Client: Which surface does this minibinder cover? The target is the fluoroacetyl-CoA-specific thioesterase-like domain-containing protein from Peptostreptococcaceae bacterium oral taxon 113.

Target sequence: MLKEGMKYREEVEVNREMTAERLGNKGVPVFSTPEMLAFLERTCRHCVEPELEQGLGTVGISVELNHLASTPIRMQVRCECELTEIHNKRLVFQVKLFDEKELVGKAKHERYIVSPDALKAKIADKIRRHQKEENESEKNGNSGTCC

Starting binder, 88 residues: VSPDLDKPWEQYGDAVATFVVTANGIVFEARVWYSPDRDRYWYRARYEDEGVPSYVPSTNYFATADEAVADARRRIERVSRNAVRRRQ

Structure prediction before any mutation:
């Protein structure tokens, strides 16, 4: 049962693929901000997912993240999240991240409960509208083409 | 390349290894899976940290199940020691 005050934690070890150096910051082999974001999103998703009705999931809708300190390769990073607010299908999380020495990140993250089938239908509709626009554009282009 | 962690633990199919480890007074359950797409192995471990569900996923793929198990045991030892330090 989904409930305000639920807490959940995950812990990762920083590897080479997760570093700012991998993103092009030469000589900066530390846990990157984008990887920290991906990690906290996953932690929040896993916090609530077991309590959702079968067939439901969540998608991220906003993040406010402060990356407060650098963490080198091979150090552990712990992500601690708490579900602090439930507003119908909108879920608000408070997040803290620690490496083995200190607080390295803080975030507010919001997720929305979705049906994957409903999401797939929404995406299919957007594809259909895009195809209609492409067909109309080609029709106009063909009528204007002259050798 | 990081393992795909988008599913609940129960939805990854049959584990190729499952084991329970007590490290520094903390009980961990660990599972290892095979990824056909990657032809590689990966793991997750879980425990409770002062009543809070806590997970330790692998951050790499491994060529063999034995390598994944060895890494899981290494991670469990490190994570458990850090958890004890936090409580002091």
């Amino acid at each position: 049962m989904l409930k305000e005050g639920m807490k959940y934690r995950e812990e990762v070890e920083v590897n080479r693929e997760m570093t700012a150096e991998r993103l092009g910051n030469k000589g900066v082999p530390v846990f990157s901000t984008p990887e920290m974001l991906a990690f906290l999103e996953r932690t929040c998703r896993h916090c609530v997912e077991p309590e959702l009705e079968q067939g439901l999931g969540t998608v991220g809708i906003s993040v406010e993240l402060n990356h407060l300190a650098s963490t080198p390769i091979r150090m552990q990073v712990r992500c601690e999240c708490e579900l602090t607010e439930i507003h119908n299908k909108r879920l608000v999380f408070q997040v803290k991240l620690f490496d083995e020495k200190e607080l390295v990140g803080k975030a507010k993250h919001e997720r929305y409960i979705v049906s994957p089938d409903a999401l797939k239908a929404k995406i299919a509709d957007k594809i259909r509208r895009h195809q209609k626009e492409e067909n109309e554009s080609e029709k106009n282009g063909n009528s204007g083409t002259c050798c | 390349v990081s393992p795909d962690l988008d599913k609940p633990w129960e939805q990854y199919g049959d584990a190729v290894a499952t084991f329970v480890v007590t490290a520094n007074g903390i009980v961990f359950e660990a599972r290892v899976w095979y990824s056909p797409d990657r032809d590689r192995y990966w793991y997750r471990a879980r425990y409770e940290d002062e009543g809070v569900p806590s997970y330790v996923p692998s951050t790499n793929y491994f060529a063999t199940a034995d390598e994944a198990v060895a890494d899981a045991r290494r991670r469990i030892e490190r994570v458990s020691r850090n958890a004890v330090r936090r409580r002091q």

Consultant: It covers an exposed strand, target K7 to E13, and its charged surroundings. The binder's fourth strand pairs with that strand, its helix reaches target Q76 and E100, and its N-terminal loop meets the target helix bearing R42, R45 and H46. Every structure and outcome here is computed, and none is measured.

Client: The first design makes the changes V52->E and R74->Y. What happens?

Consultant: Binder V52 rests against target K7, Y8 and R9, while binder R74 forms a salt bridge with target E13 and lies near target R74. Predicted affinity decreases sharply relative to the starting design. E52 reaches only target K7, and Y74 hydrogen-bonds to target R74. Losing both packing and a charge pair probably outweighs that bond.

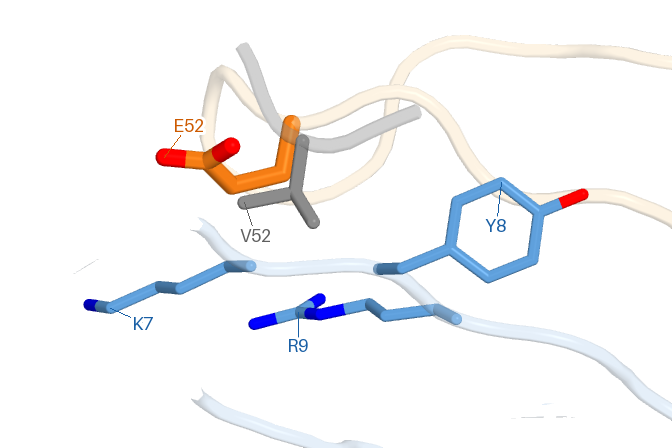
V52->E beside target K7, Y8 and R9, with the old side chain gray, the new one orange and target residues blue. Here and below, any dashes link polar atoms that lie close in one sampled model; the text follows the consensus of the predictions, so the two can differ.

Client: What about N82->L and R86->Q in the helix?

Consultant: Binder N82 hydrogen-bonds to target E100, and R86 leans on target R78 despite their like charges. The pair decreases predicted affinity. L82 now touches target R78, and Q86 target F98. Leucine's side chain cannot hydrogen-bond, which may cost more than easing the repulsion gains.

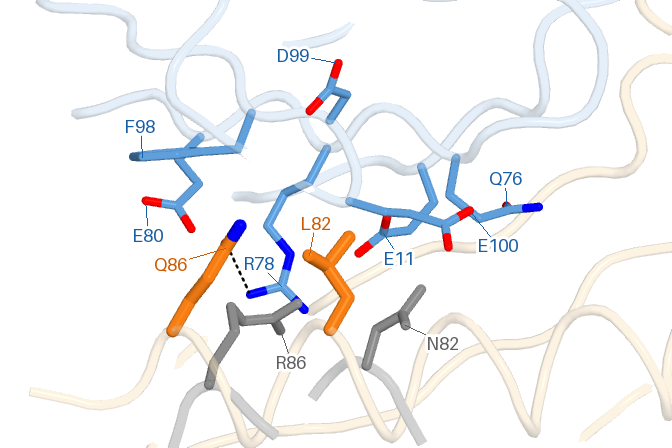
R86->Q and N82->L, with target residues including R78, F98 and E100.

Client: And Y47->K with P53->E?

Consultant: Binder Y47 only grazes target E11. P53 sits against target Y8 and pairs its backbone with target R9. There is a large decrease in predicted affinity, and the binder has no reliable placement, so contacts cannot tell us which change is responsible.

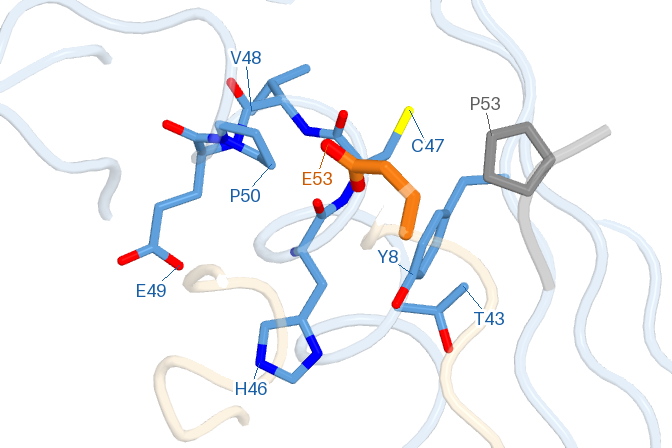
P53->E laid onto the earlier design's pose, near target Y8, H46 and E49.

Client: How do S54->Q and R75->Y fare?

Consultant: Binder S54 hardly meets target R9, but R75 hydrogen-bonds to target Q76 and the E11 backbone, and lies across target V12 and E13. Predicted affinity decreases steeply, leaving the bound arrangement uncertain. Tyrosine plausibly cannot replace arginine's reach and multiple hydrogen-bond donors, though Q54 could contribute.

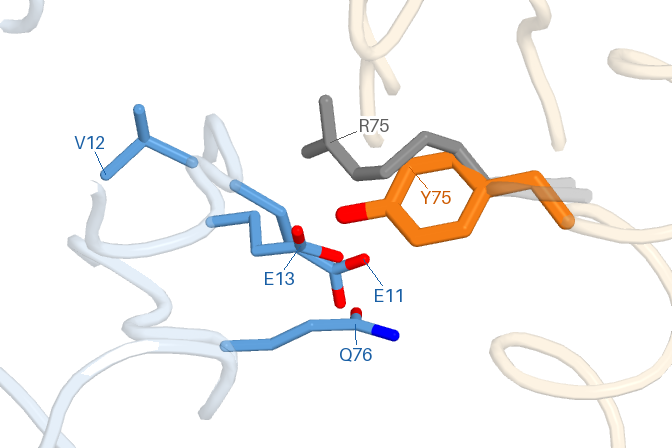
R75->Y with target E11, V12, E13 and Q76.

Client: Suppose the changes are D6->R and R78->N.

Consultant: Both old residues form salt bridges: binder D6 with target R45, and binder R78, which also touches target Q76, with target E100. Here predicted affinity decreases. R6 finds no lasting partner, binder L5 loses its contacts too, and N78 makes just a hydrogen bond to target E100. Poorer charge matching is the likely cause.

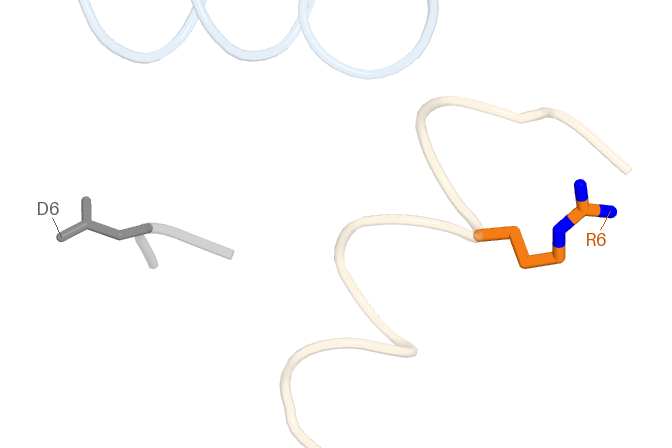
D6->R, with the old binder laid onto the new pose and no target residue near enough to draw.

Client: What do K7->I and P53->L do?

Consultant: Binder K7 brushes target H46, while P53 has its contact with target Y8 and backbone bond to R9. Predicted affinity is about unchanged. I7 makes no consistent contact, and L53 leaves target Y8 but retains the backbone bond, suggesting that strand pairing matters more here than the proline ring.

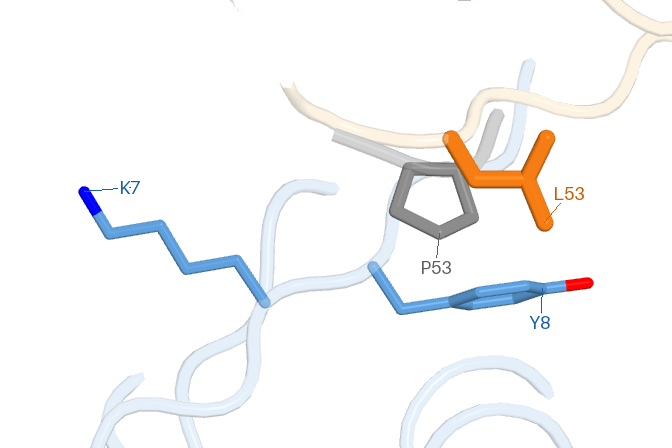
P53->L beside target K7 and Y8.

Client: How about S54->D and P57->Y, both in the pairing strand?

Consultant: Binder S54 skims target R9, and P57 lies loosely by target E10, E11, V12 and R42. Predicted affinity decreases greatly, and no dependable pose emerges. A bulky ring might crowd the strands, or aspartate might repel nearby target glutamates, but both ideas are conjecture.

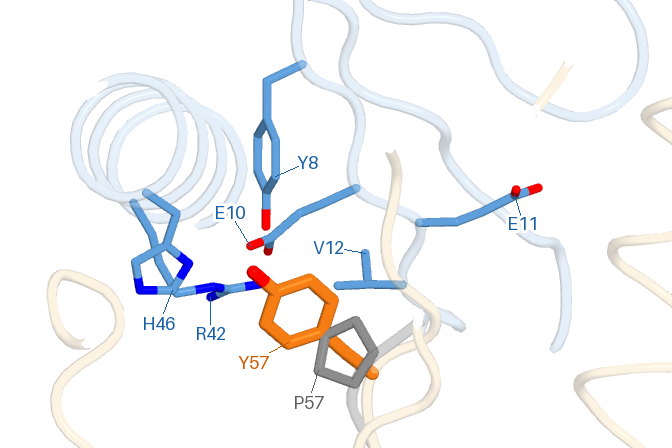
P57->Y laid onto the earlier design's pose, near target E10, E11, V12 and R42.

Client: And V52->A with R86->F?

Consultant: Binder V52 covers target K7, Y8 and R9, and R86 sits near the positive target R9 and R78. This design shows a decrease in predicted affinity. A52 no longer reaches target Y8. F86 settles against target F98, E100 and E102, while binder N82 loses its bond to E100. The new aromatic packing apparently does not offset the losses.

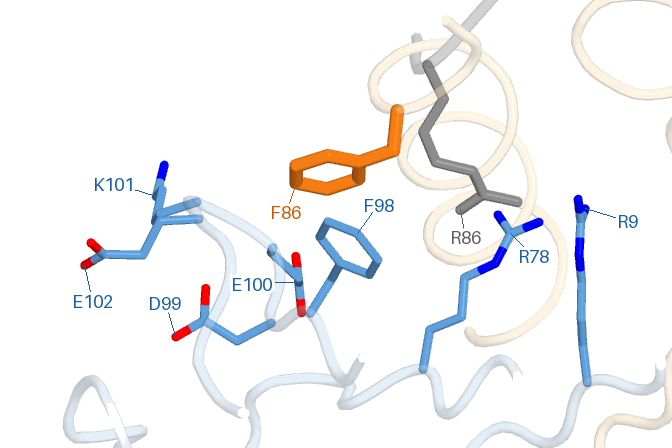
R86->F among target residues including R78, F98, E100 and E102.

Client: What follows from E50->P and F62->A?

Consultant: Neither of these binder loop residues has a stable contact with the target. Predicted affinity decreases. The replacements have none either, so direct contacts do not explain it. An effect on loop shape is possible, since binder L5, R44 and D49 lose interactions.

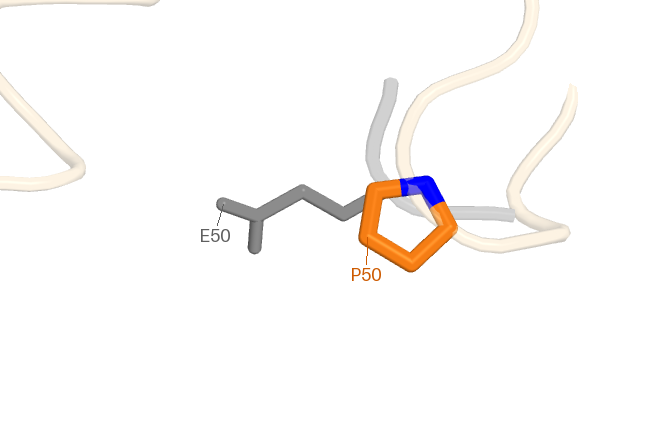
E50->P, with no target residue close enough to show.

Client: What about K7->R and W42->F?

Consultant: Binder K7 is in marginal contact with target H46, and W42, in the binder's third strand, has no regular target partner. Predicted affinity increases, making this the best design so far, and both changes carry forward. R7 and F42 engage the target no more than their predecessors, so the reason is unclear. Elsewhere some contacts disappear, while binder D49 gains a backbone hydrogen bond to target R9 and binder V56 meets target E11, perhaps reflecting a small shift in seating.

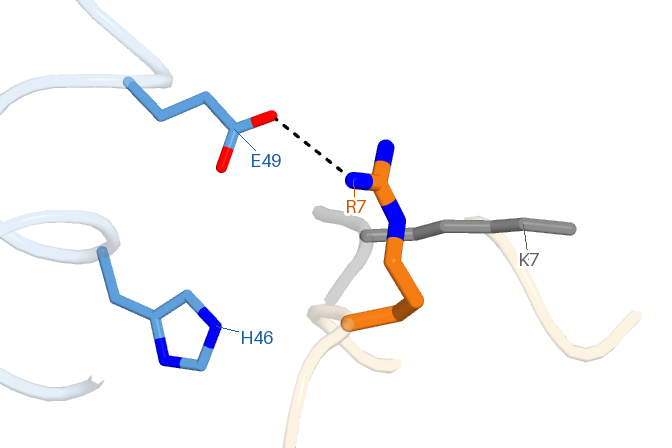
Binder K7->R near target H46 and E49.

Client: On that background, what do P57->V and N60->D do?

Consultant: Binder P57 scarcely reaches target E11, and N60 hydrogen-bonds to target N15. Predicted affinity increases greatly, and both changes join the best design so far. V57 nestles against target E10 and V12 and pairs its backbone with E11. Proline lacks a backbone NH, whereas valine has one and favors strands, so extended pairing is a plausible explanation. D60 keeps the bond to target N15 despite the negative target E13 nearby; the two contributions cannot be separated.

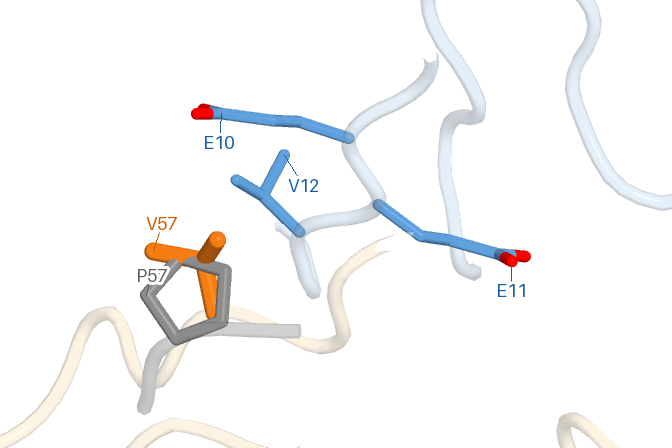
P57->V against target E10, V12 and E11.

Client: How does the binder respond to E10->I and Y55->F?

Consultant: Binder E10 now touches target P50. Y55 rests on target Y8 and makes backbone bonds to R9 and E11. Predicted affinity holds roughly level, so neither change is kept. I10 loses its contact, but F55 preserves those of tyrosine, suggesting the hydroxyl is dispensable.

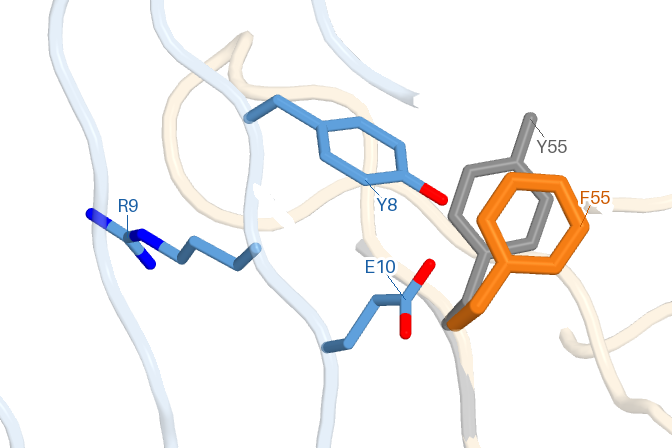
Y55->F with target Y8, R9 and E10.

Client: And L5->W with S54->D?

Consultant: Binder L5 holds target R42 through packing and a backbone hydrogen bond, while S54 just grazes target R9. Against the best design so far, predicted affinity decreases. W5 has no settled contact, and D54 presses against target R9 and E11. A lost loop anchor, repulsion from target E11, or both could be responsible.

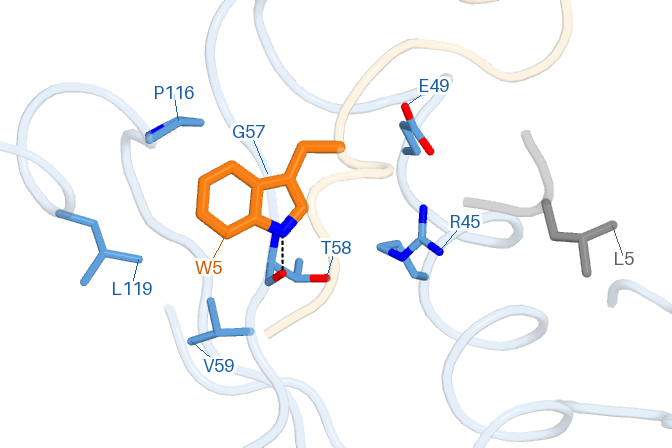
L5->W, with the old binder laid onto the new pose, near target residues including R45, E49 and V59.

Client: What if D6->K accompanies Y55->F?

Consultant: Binder D6 has a salt bridge to target R45 and backbone bonds to R45 and H46; Y55 lies on target Y8. Little changes in predicted affinity. K6 trades those bonds for contact with target P50, and F55 keeps its packing and strand pairing. The R45 bridge therefore seems optional in this design.

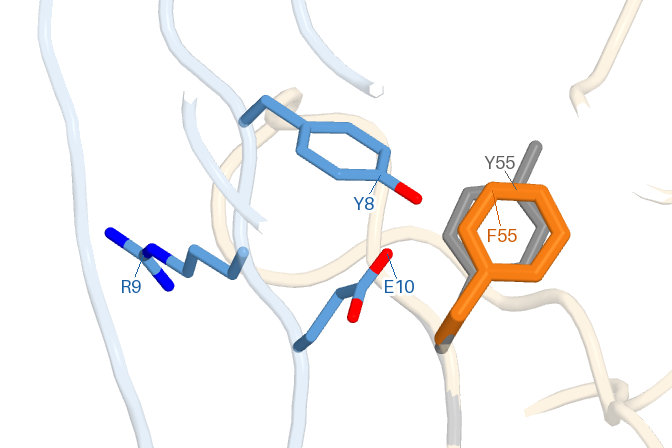
Y55->F alongside target Y8, R9 and E10.

Client: What about E10->I with T59->S?

Consultant: Binder E10 meets target P50. T59 fits against target V12 and M18 and hydrogen-bonds with N15 and the E13 backbone. Predicted affinity stays about the same. I10 disengages and binder D6 loses its bonds, while S59 keeps threonine's hydrogen bonds without its packing. Those bonds may matter more than the methyl group.

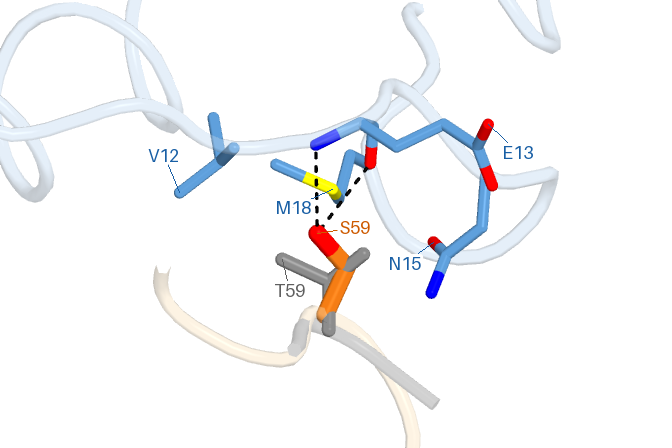
T59->S with target V12, E13, N15 and M18.

Client: And T59->S paired with V21->T?

Consultant: Binder V21, in the first strand, makes no sustained target contact, and T59 has the partners just described. The result is essentially unchanged predicted affinity. T21 stays out of the interface, and S59 again bonds to target E13 and N15, supporting the idea that a small hydroxyl side chain suffices.

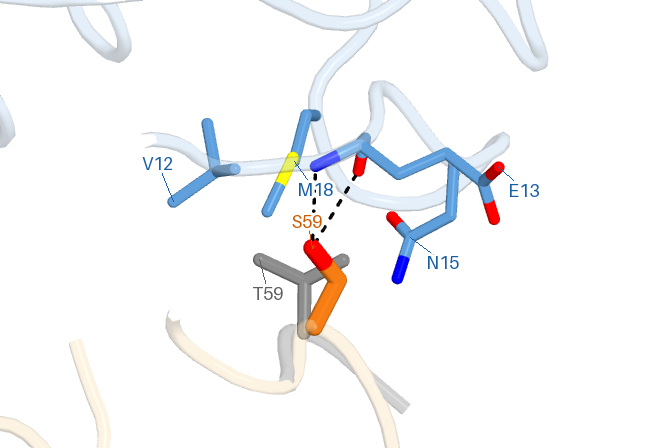
T59->S beside target V12, E13, N15 and M18.

Client: How do D6->E and P53->R compare?

Consultant: Binder D6 engages target R45 and H46, and P53 pairs with the target R9 backbone. Predicted affinity is comparable to that of the best design so far. Both replacements reproduce these interactions, probably because glutamate preserves the charge and the strand bond needs no particular side chain.

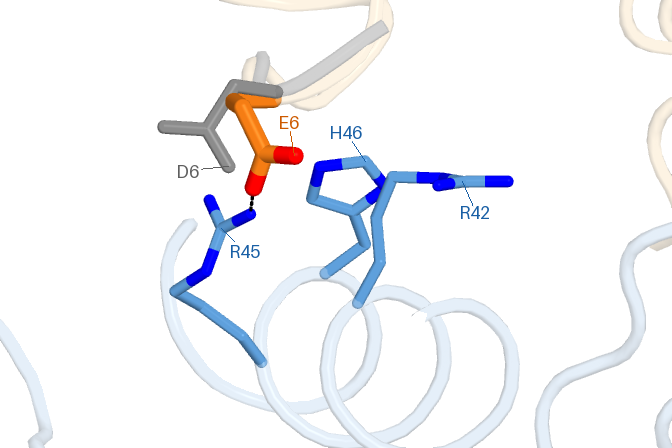
D6->E near target R42, R45 and H46.

Client: What happens with R74->Y and R78->Q on the binder's helix?

Consultant: Binder R74 pairs with target E13. Binder R78 bridges to target E100, touches target Q76 and hydrogen-bonds to the backbone of target R74. Replacing them decreases predicted affinity. Y74 only skims target E13 and R74, and Q78 has no persistent partner. This acidic patch appears to prefer long, positive side chains.

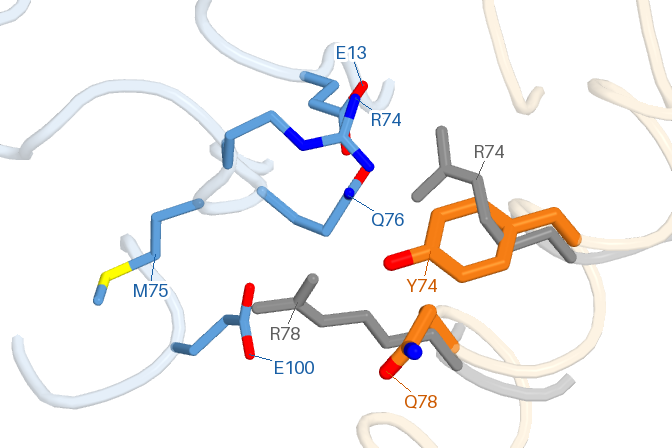
Binder R78->Q and R74->Y with target E13, R74, M75, Q76 and E100.

Client: And V1->K with Y55->F?

Consultant: Binder V1 touches target R42, and Y55 lies against target Y8 within the paired strands. Predicted affinity shows no clear change. K1 lets go of the target, while F55 again retains the ring contact and backbone bonds. The terminal contact seems to contribute little.

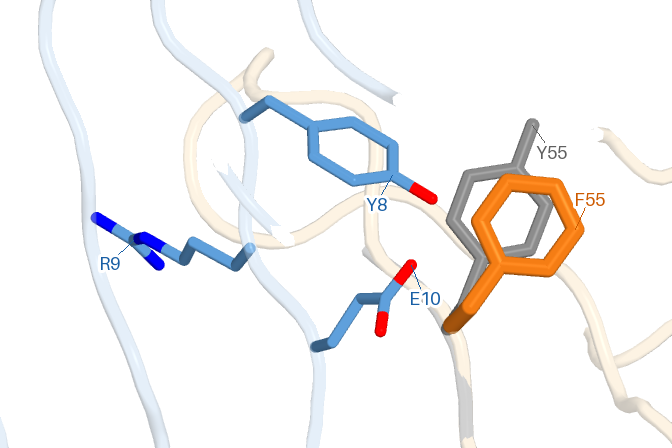
Y55->F next to target Y8, R9 and E10.

Client: Which design is best overall?

Consultant: The one carrying K7->R, W42->F, P57->V and N60->D. Its predicted affinity is far above the starting design's, and its interface is modelled with confidence.

Final sequence: VSPDLDRPWEQYGDAVATFVVTANGIVFEARVWYSPDRDRYFYRARYEDEGVPSYVVSTDYFATADEAVADARRRIERVSRNAVRRRQ

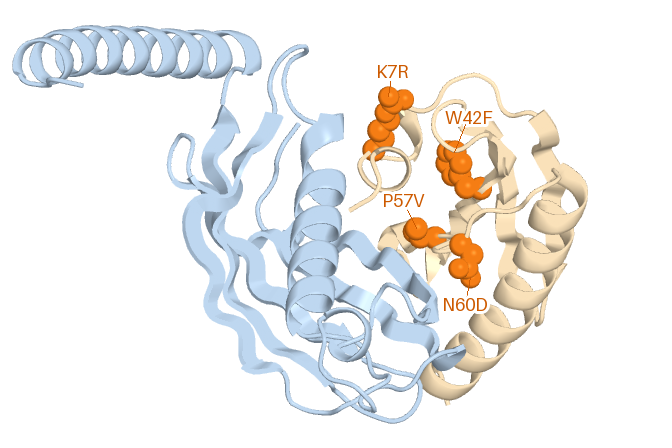
The whole final complex, with the target pale blue, the binder pale orange and side chains that differ from the start as orange spheres.

Client: So what does this target want from a binder?

Consultant: The predictions favor a binder strand that pairs with the backbone of target R9 and E11 through binder positions 53, 55 and 57. Position 53 accepts proline, leucine or arginine, and 55 accepts tyrosine or phenylalanine against target Y8. Valine is favored at 52 for packing, and at 57 for packing and a free backbone NH. Just beyond, binder threonine or serine at 59 and aspartate at 60 supply hydrogen bonds around target N15.

On the binder's helix, they favor arginines at 74, 75 and 78 facing target E13, Q76 and E100, with a hydrogen-bonding side chain at 82. The N-terminal loop is more forgiving at positions 1, 6 and 10, although binder L5 is worth retaining, as is the combination of binder R7 and F42.

Since the changes come in pairs, individual preferences remain inferences. With that caution, the predictions argue against acidic residues at binder 52 to 54, alanine at 52, large aromatics at 5 or 57, and trading the helix's salt bridges and hydrogen bonds for nonpolar contact.